Side-chain requirements of a nanobody directed at a CdiI immunity protein domain

A surface that mixes aromatic rings with carboxylates poses two chemical problems at once. A binder must cover the nonpolar faces closely enough to exclude water, yet compensate any charged or polar group that loses its water in the process. The site considered here, on a CdiI immunity protein domain-containing protein from Curtobacterium, is such a surface, built from helices and loops.

Target sequence: MTGLTEIGYENYSEAIPLLGGFLENLYQYWWDDYSSVADYVDFYIDGLSREELAGMSKEFVSLGADGAEGREVDAFLRRMNANYRLGSGSGRALLREVGKRVKELADGAVPKVFD

Starting nanobody (VHH) sequence: QVQLQESGGGLVQAGGSLRLSCTTSGFTFGMKAISWFRQAPGEEREFVGAIRIRDGSTDYADSVKGRFTISRDNAKNTFYLQMNSLKTEDTAVYYCAAAFHPRIYDPEGYSYWGQGTQVTVSS

Predicted complex (target, then binder):
């Protein structure tokens, strides 16, 4: 299985090129610039095609993160160099919010506009 | 992921002009801006300017504002830094860098850089 246990910063491009690109760009202290990771998703996807959004959503589903243990998800995010606020929730909650928002956008939701 | 290559550096007289190019290739999904930085010997990299991908808006360091202009060629994924009214203080290695997040002024926030091109302004 190419899910959470095998994918990291060095090898994500074959399995999750779009989602992986997003995760590696979860920069330090993004939570000071955006109210939620969903807001950052809206910023990030500006300029992506509908096909790219659908692909990103499909990649998220392929990870199987909803069925994985929280420790396993946190380890995956560490291997992806993804930053998130410690103590405010789990990496699973972060990924779930990302996946939900990407799917909404792929299904035609209008992204929030940022300066 | 994204690869960047600068070109167009060289020697120019003070008061002259020079145009640098930054060619992008590879993965550019999610790229938000192309930024130019410069570094003189013994100094840290300093922000020169940026152009945002979404709307083409630009921002410049005070030291170059009014003299430097950033533009792009949509068809070729090439970005330009037009440098006019050059001064000896503009002598530096010039780098382009790709931003995937909104914090565009801090060189330490960038993971994607070109190799640099030398600009030398003689008096």
């Amino acid at each position: 299985m190419t899910g959470l246990t095998e994918i990291g910063y060095e090898n994500y491009s074959e399995a999750i090129p779009l989602l992986g690109g997003f995760l590696e760009n979860l920069y330090q202290y993004w939570w000071d610039d955006y109210s939620s990771v969903a807001d950052y998703v809206d910023f990030y996807i500006d300029g992506l095609s509908r096909e790219e959004l659908a692909g990103m959503s499909k990649e998220f589903v392929s990870l199987g993160a909803d069925g994985a243990e929280g420790r396993e998800v946190d380890a995956f995010l560490r291997r992806m160099n993804a930053n998130y606020r410690l103590g405010s929730g789990s990496g699973r909650a972060l990924l779930r919010e990302v996946g939900k928002r990407v799917k909404e956008l792929a299904d035609g939701a209008v992204p929030k506009v940022f300066d | 992921q994204v690869q960047l290559q600068e070109s167009g550096g060289g020697l120019v007289q003070a008061g002259g002009s020079l145009r640098l190019s930054c060619t992008t290739s590879g993965f550019t999904f999610g790229m938000k801006a192309i930024s130019w930085f410069r570094q003189a010997p013994g100094e840290e990299r300093e922000f020169v300017g940026a152009i945002r991908i979404r709307d083409g808006s630009t921002d410049y360091a005070d030291s170059v504002k009014g003299r430097f202009t950033i533009s792009r060629d949509n068809a070729k994924n090439t970005f330009y830094l037009q440098m006019n009214s050059l001064k000896t203080e503009d002598t530096a290695v010039y780098y382009c860098a790709a931003a995937f997040h909104p914090r565009i002024y801090d060189p330490e926030g960038y993971s994607y850089w070109g190799q640099g091109t030398q600009v030398t302004v003689s008096s």

Residues are numbered sequentially along each chain, not by an antibody convention. All structures and all changes in binding come from computation, not experiment. Each variant carries a single mutation made on the running best, which is initially the starting design.

(1) Versus the running best, the variant with H to L at position 101 is predicted to be the weaker binder. This CDR3 mutation exchanges a polar imidazole for an aliphatic branch. Neither design is placed reliably on the target, so contacts cannot explain the difference, and H101 stays.

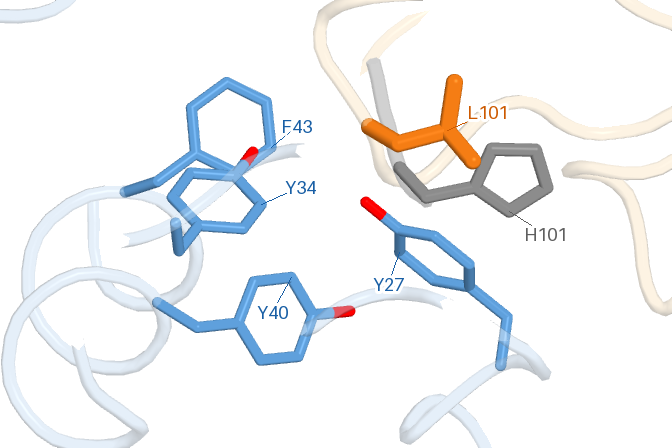
H to L at position 101, with the old side chain in gray, the new one in orange, and target Y27, Y34, Y40 and F43 in blue. Only one of the repeated predictions is pictured each time, with dashes for its possible hydrogen bonds; the text counts only contacts that most of the models share.

(2) With K to Y at position 32, binding is predicted to suffer. A flexible cation in CDR1 becomes a bulky, neutral phenol. Either charge or shape could matter, but the binding geometry is too uncertain to say which.

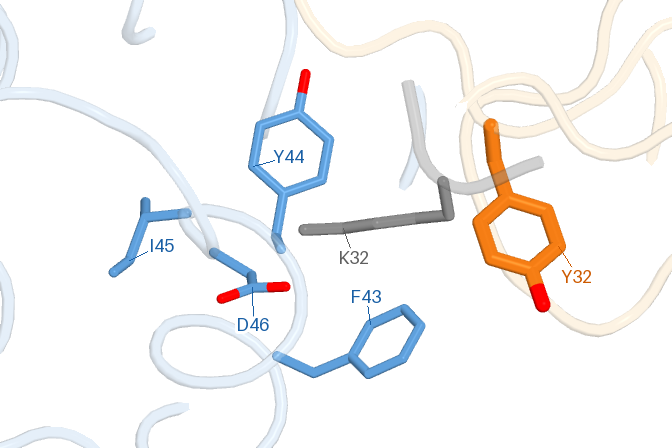
K to Y at position 32, beside target F43, Y44, I45 and D46.

(3) Mutating K to Q at position 32 likely disfavors complex formation. Again there is no dependable model of the contacts. Glutamine is still flexible and polar, which suggests that lysine's charge or reach is what is missed.

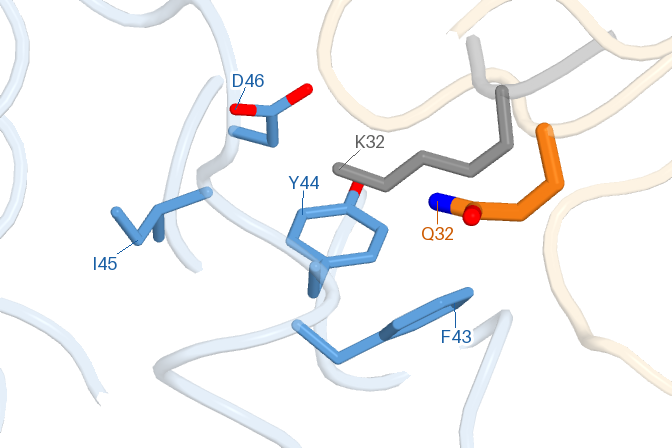
K to Q at position 32, beside target F43, Y44, I45 and D46.

(4) Relative to the running best, R to G at position 103 is expected to give a weaker binder. Glycine removes a charged side chain from CDR3 and loosens its backbone, effects that cannot be separated without a trustworthy structure.

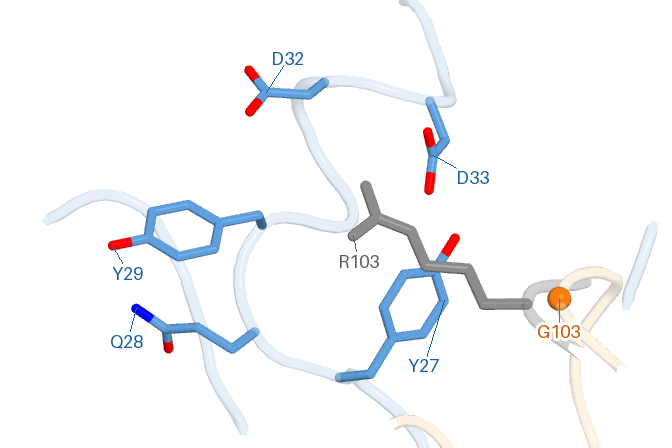
R to G at position 103, with target Y27, Q28, Y29, D32 and D33.

(5) With P to Y at position 102, predicted binding declines. CDR3 trades a compact ring that restrains the backbone for a large aromatic group. Any consequence for contacts is unresolved.

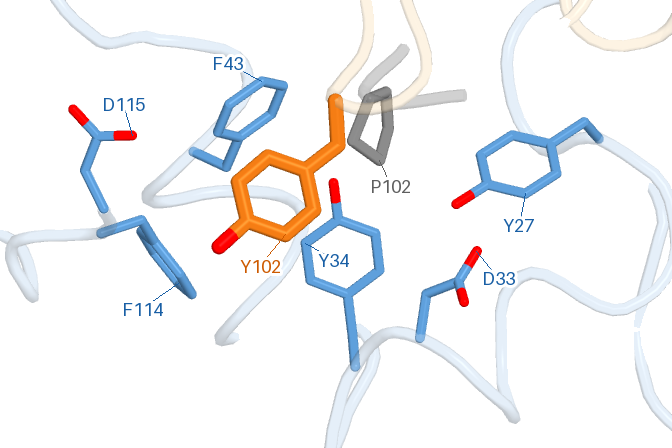
P to Y at position 102, with target residues including Y27, D33, Y34 and F43.

(6) Mutating F to Y at position 100 likely leaves complex formation about the same. The added hydroxyl in CDR3 seems to be tolerated without benefit, although its surroundings are uncertain. F100 is retained.

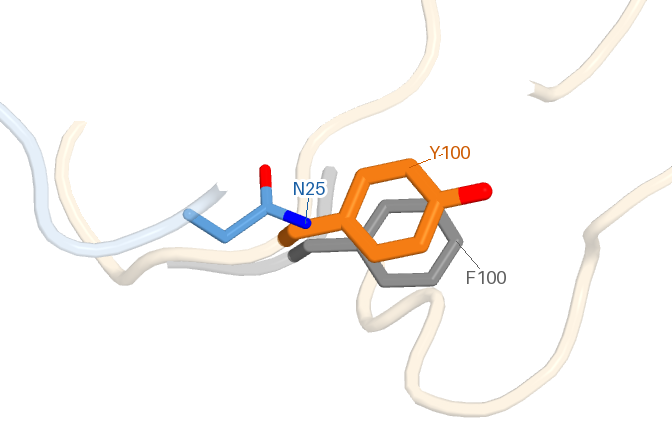
F to Y at position 100, with target N25.

(7) Versus the running best, the variant with K to I at position 32 is predicted to bind more weakly. No reliable contacts account for this, but a branched hydrocarbon appears to be another poor substitute for lysine. The starting design remains the running best.

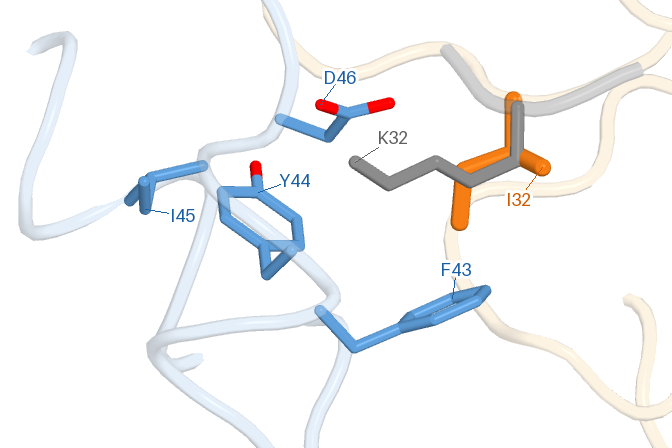
K to I at position 32, beside target F43, Y44, I45 and D46.

(8) With S to K at position 111, binding is predicted to improve. The nanobody, previously hard to place, now adopts a credible orientation in which K111 of CDR3 donates a hydrogen bond to the backbone of target E24. Lysine plausibly reaches an acceptor too distant for serine, and its charge suits an acidic neighborhood. K111 is carried forward.

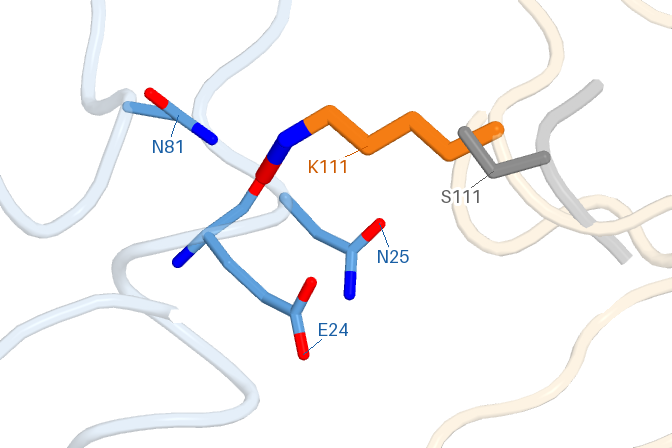
S to K at position 111, with target E24, N25 and N81.

(9) Mutating F to H at position 29 likely has little effect on complex formation. In CDR1, F29 rests against target L18, L48 and E52, and its backbone forms a hydrogen bond with target Y44. Histidine keeps the packing but not the bond, suggesting that either ring fills the space similarly and that the bond contributes little. F29 stays in the running best.

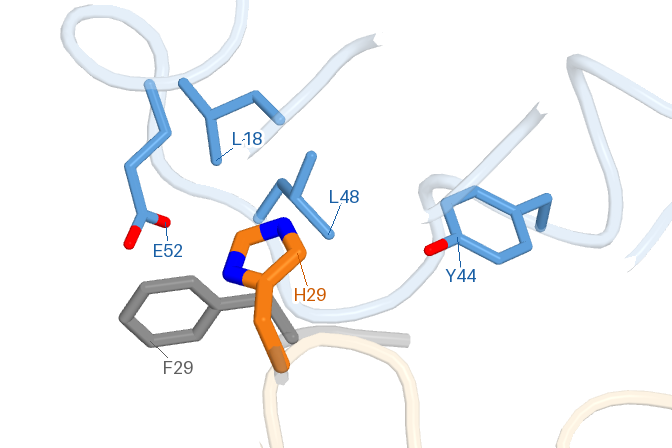
F to H at position 29, with target L18, Y44, L48 and E52.

(10) Against the running best, which now contains K111, the variant with K to Q at position 32 is modelled as the weaker binder. K32 lies along target F43 and Y44 and forms hydrogen bonds to the backbone of target F43, Y44 and D46. With glutamine, the complex is no longer well defined. A shorter, neutral amide presumably cannot satisfy this cluster of carbonyls as an ammonium group does.

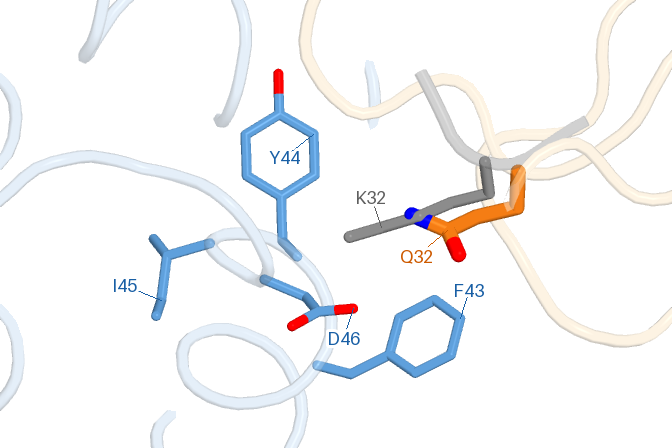
K to Q at position 32, beside target F43, Y44, I45 and D46.

(11) With R to Q at position 103, binding is expected to suffer. R103 leans against target Y27 and forms a salt bridge with target D33, whereas the glutamine variant cannot be positioned with confidence. Glutamine can form hydrogen bonds but not an ion pair, so the lost charge is a likely cause.

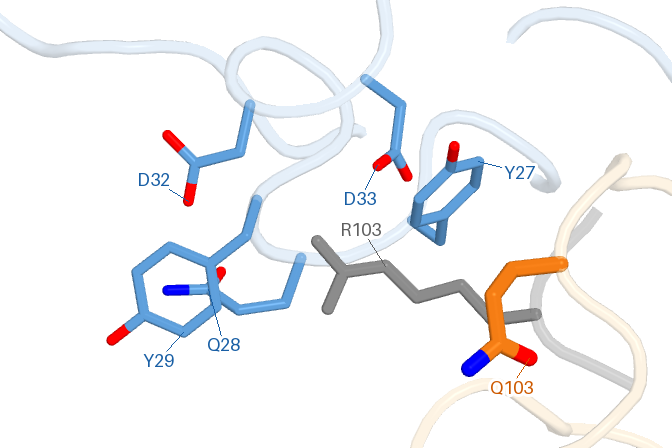
R to Q at position 103, with target Y27, Q28, Y29, D32 and D33.

(12) Mutating K to A at position 32 likely disfavors complex formation. Alanine lacks both the methylene chain that lies against target F43 and Y44 and the amine that engages the target backbone, and the nanobody's orientation becomes uncertain. Since a small residue also fares poorly, crowding alone is unlikely to explain the losses at this position.

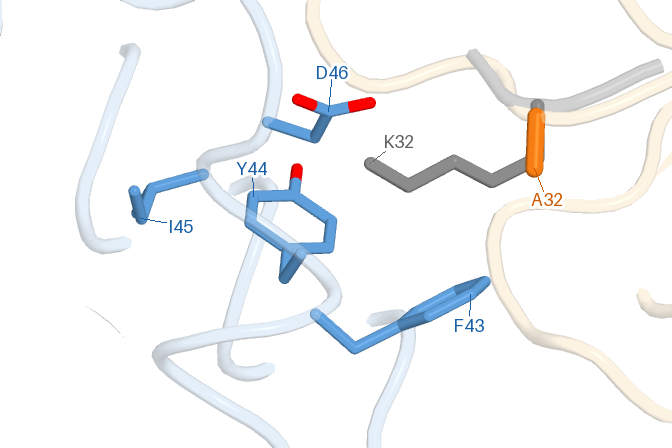
K to A at position 32, beside target F43, Y44, I45 and D46.

(13) Versus the running best, K to Y at position 32 is predicted to yield the weaker binder, as it is on the starting design. No convincing arrangement replaces lysine's bonds to target F43, Y44 and D46. Although aromatic target residues are close by, the position appears to need a cationic donor more than another ring.

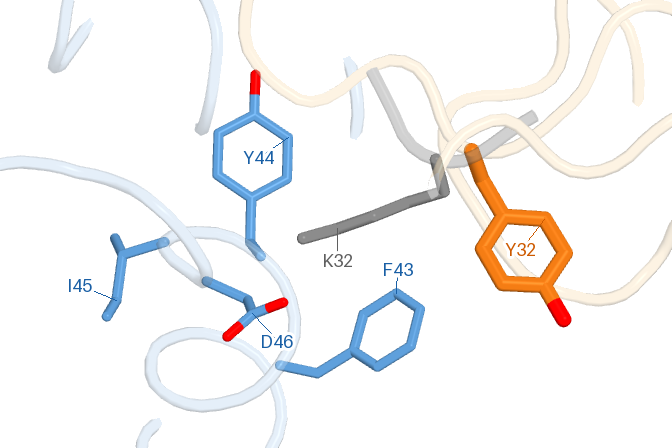
K to Y at position 32, beside target F43, Y44, I45 and D46.

(14) With F to A at position 29, predicted binding improves. Phenylalanine's packing against target L18, L48 and E52 and its backbone bond to target Y44 give way to glancing contact. Meanwhile, the binder's F27 gains packing against target P17 and L18. A ring at position 29, whether phenylalanine or histidine, may keep CDR1 from settling in this way. A29 joins K111 in the running best.

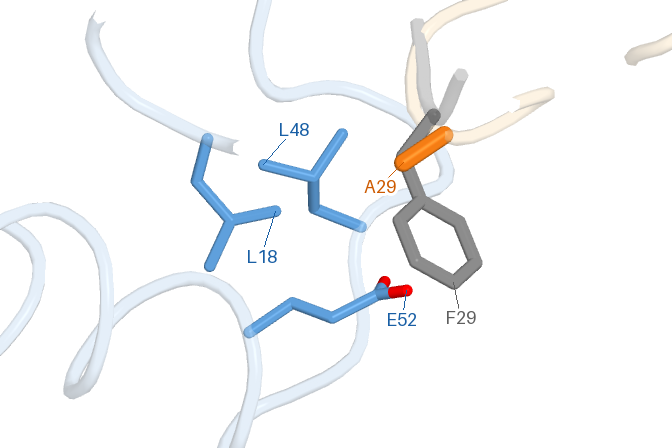
F to A at position 29, with target L18, L48 and E52.

(15) Mutating G to L at position 109 likely favors complex formation, and by a large margin. Glycine at this CDR3 position makes no persistent contact, and leucine only grazes target Q28, so the contacts do not explain a gain of this size. One possibility is that replacing glycine restricts the loop to conformations suited to binding. L109 is carried forward with A29 and K111.

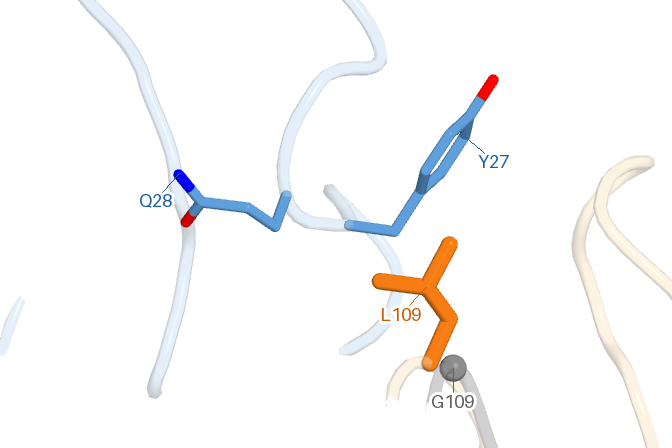
G to L at position 109, with target Y27 and Q28.

(16) Versus the running best, the variant with R to Y at position 103 is expected to be a far weaker binder. Tyrosine still lies against target Y27, but packing and a hydrogen bond replace the salt bridge with target D33. Elsewhere, binder A29 gains a backbone bond to target Y44 and contact with target L48, and binder K111 gains a salt bridge with target E24. Binder P102 and Y112 lose their packing against target Y34 and E24, respectively. The new contacts apparently do not compensate, and together with the glycine and glutamine results this points to a need for positive charge opposite D33.

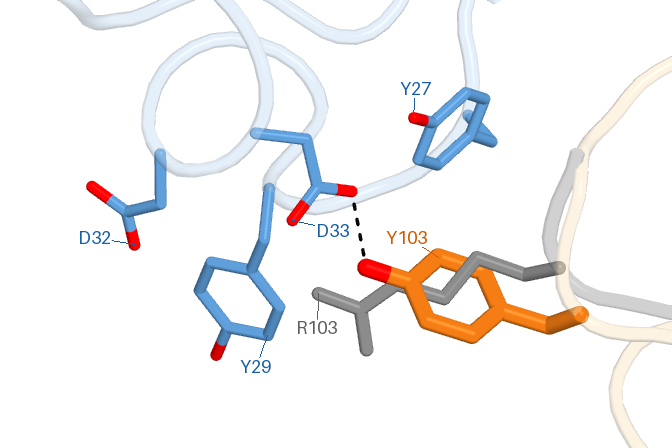
R to Y at position 103, with target Y27, Y29, D32 and D33.

(17) With P to L at position 102, binding is predicted to weaken. Proline nestles among target Y27, Y34 and F43, whereas leucine meets only F43, and a new contact between binder Y112 and target N25 does not offset the change. As tyrosine is also unfavorable here, proline's compact shape or its restraint of the backbone probably suits this aromatic cluster. P102 is retained.

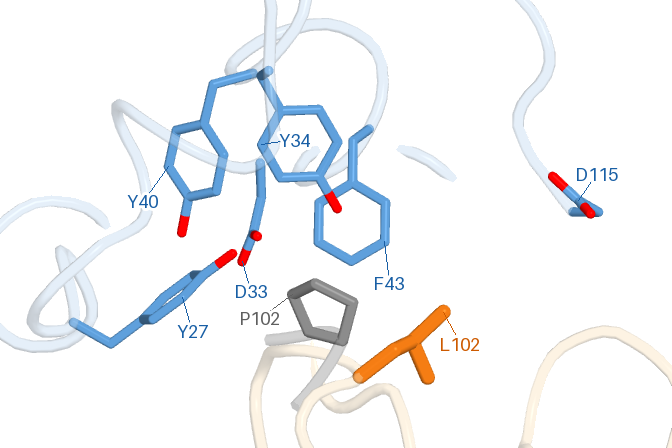
P to L at position 102, with target residues including Y27, Y34, Y40 and F43.

The best design overall combines F to A at position 29, G to L at position 109 and S to K at position 111. It is predicted to bind far better than the starting design, and its interface is modelled with moderate confidence.

Final nanobody sequence: QVQLQESGGGLVQAGGSLRLSCTTSGFTAGMKAISWFRQAPGEEREFVGAIRIRDGSTDYADSVKGRFTISRDNAKNTFYLQMNSLKTEDTAVYYCAAAFHPRIYDPELYKYWGQGTQVTVSS

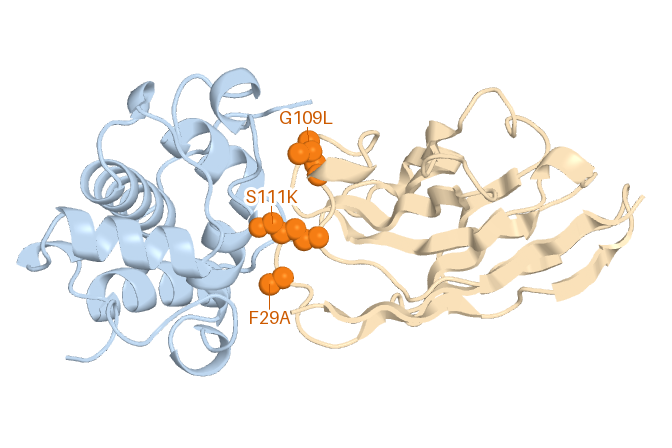
The whole final complex, with the target in pale blue, the binder in pale orange, and the side chains that differ from the start as orange spheres.

Against this target, the predictions favor well-placed cations around a compact nonpolar contact. The binder's K32 engages the backbone of target F43, Y44 and D46, its R103 pairs with target D33, and its K111 reaches the backbone of target E24. Binder P102 fits among target Y27, Y34 and F43, with binder H101 also against Y27. Position 100, against target N25, accepts phenylalanine or tyrosine. Further modelled contacts, untested by mutation, join binder Q1 to target Y9 and E24, binder F27 to target P17 and L18, binder R54 to target D46, and binder Y112 to target E24 and N25.

The predictions also favor a small side chain at position 29 and leucine over glycine at 109, although neither touches the target much. They argue against neutral replacements for K32 or R103, leucine in place of H101, and larger side chains in place of P102.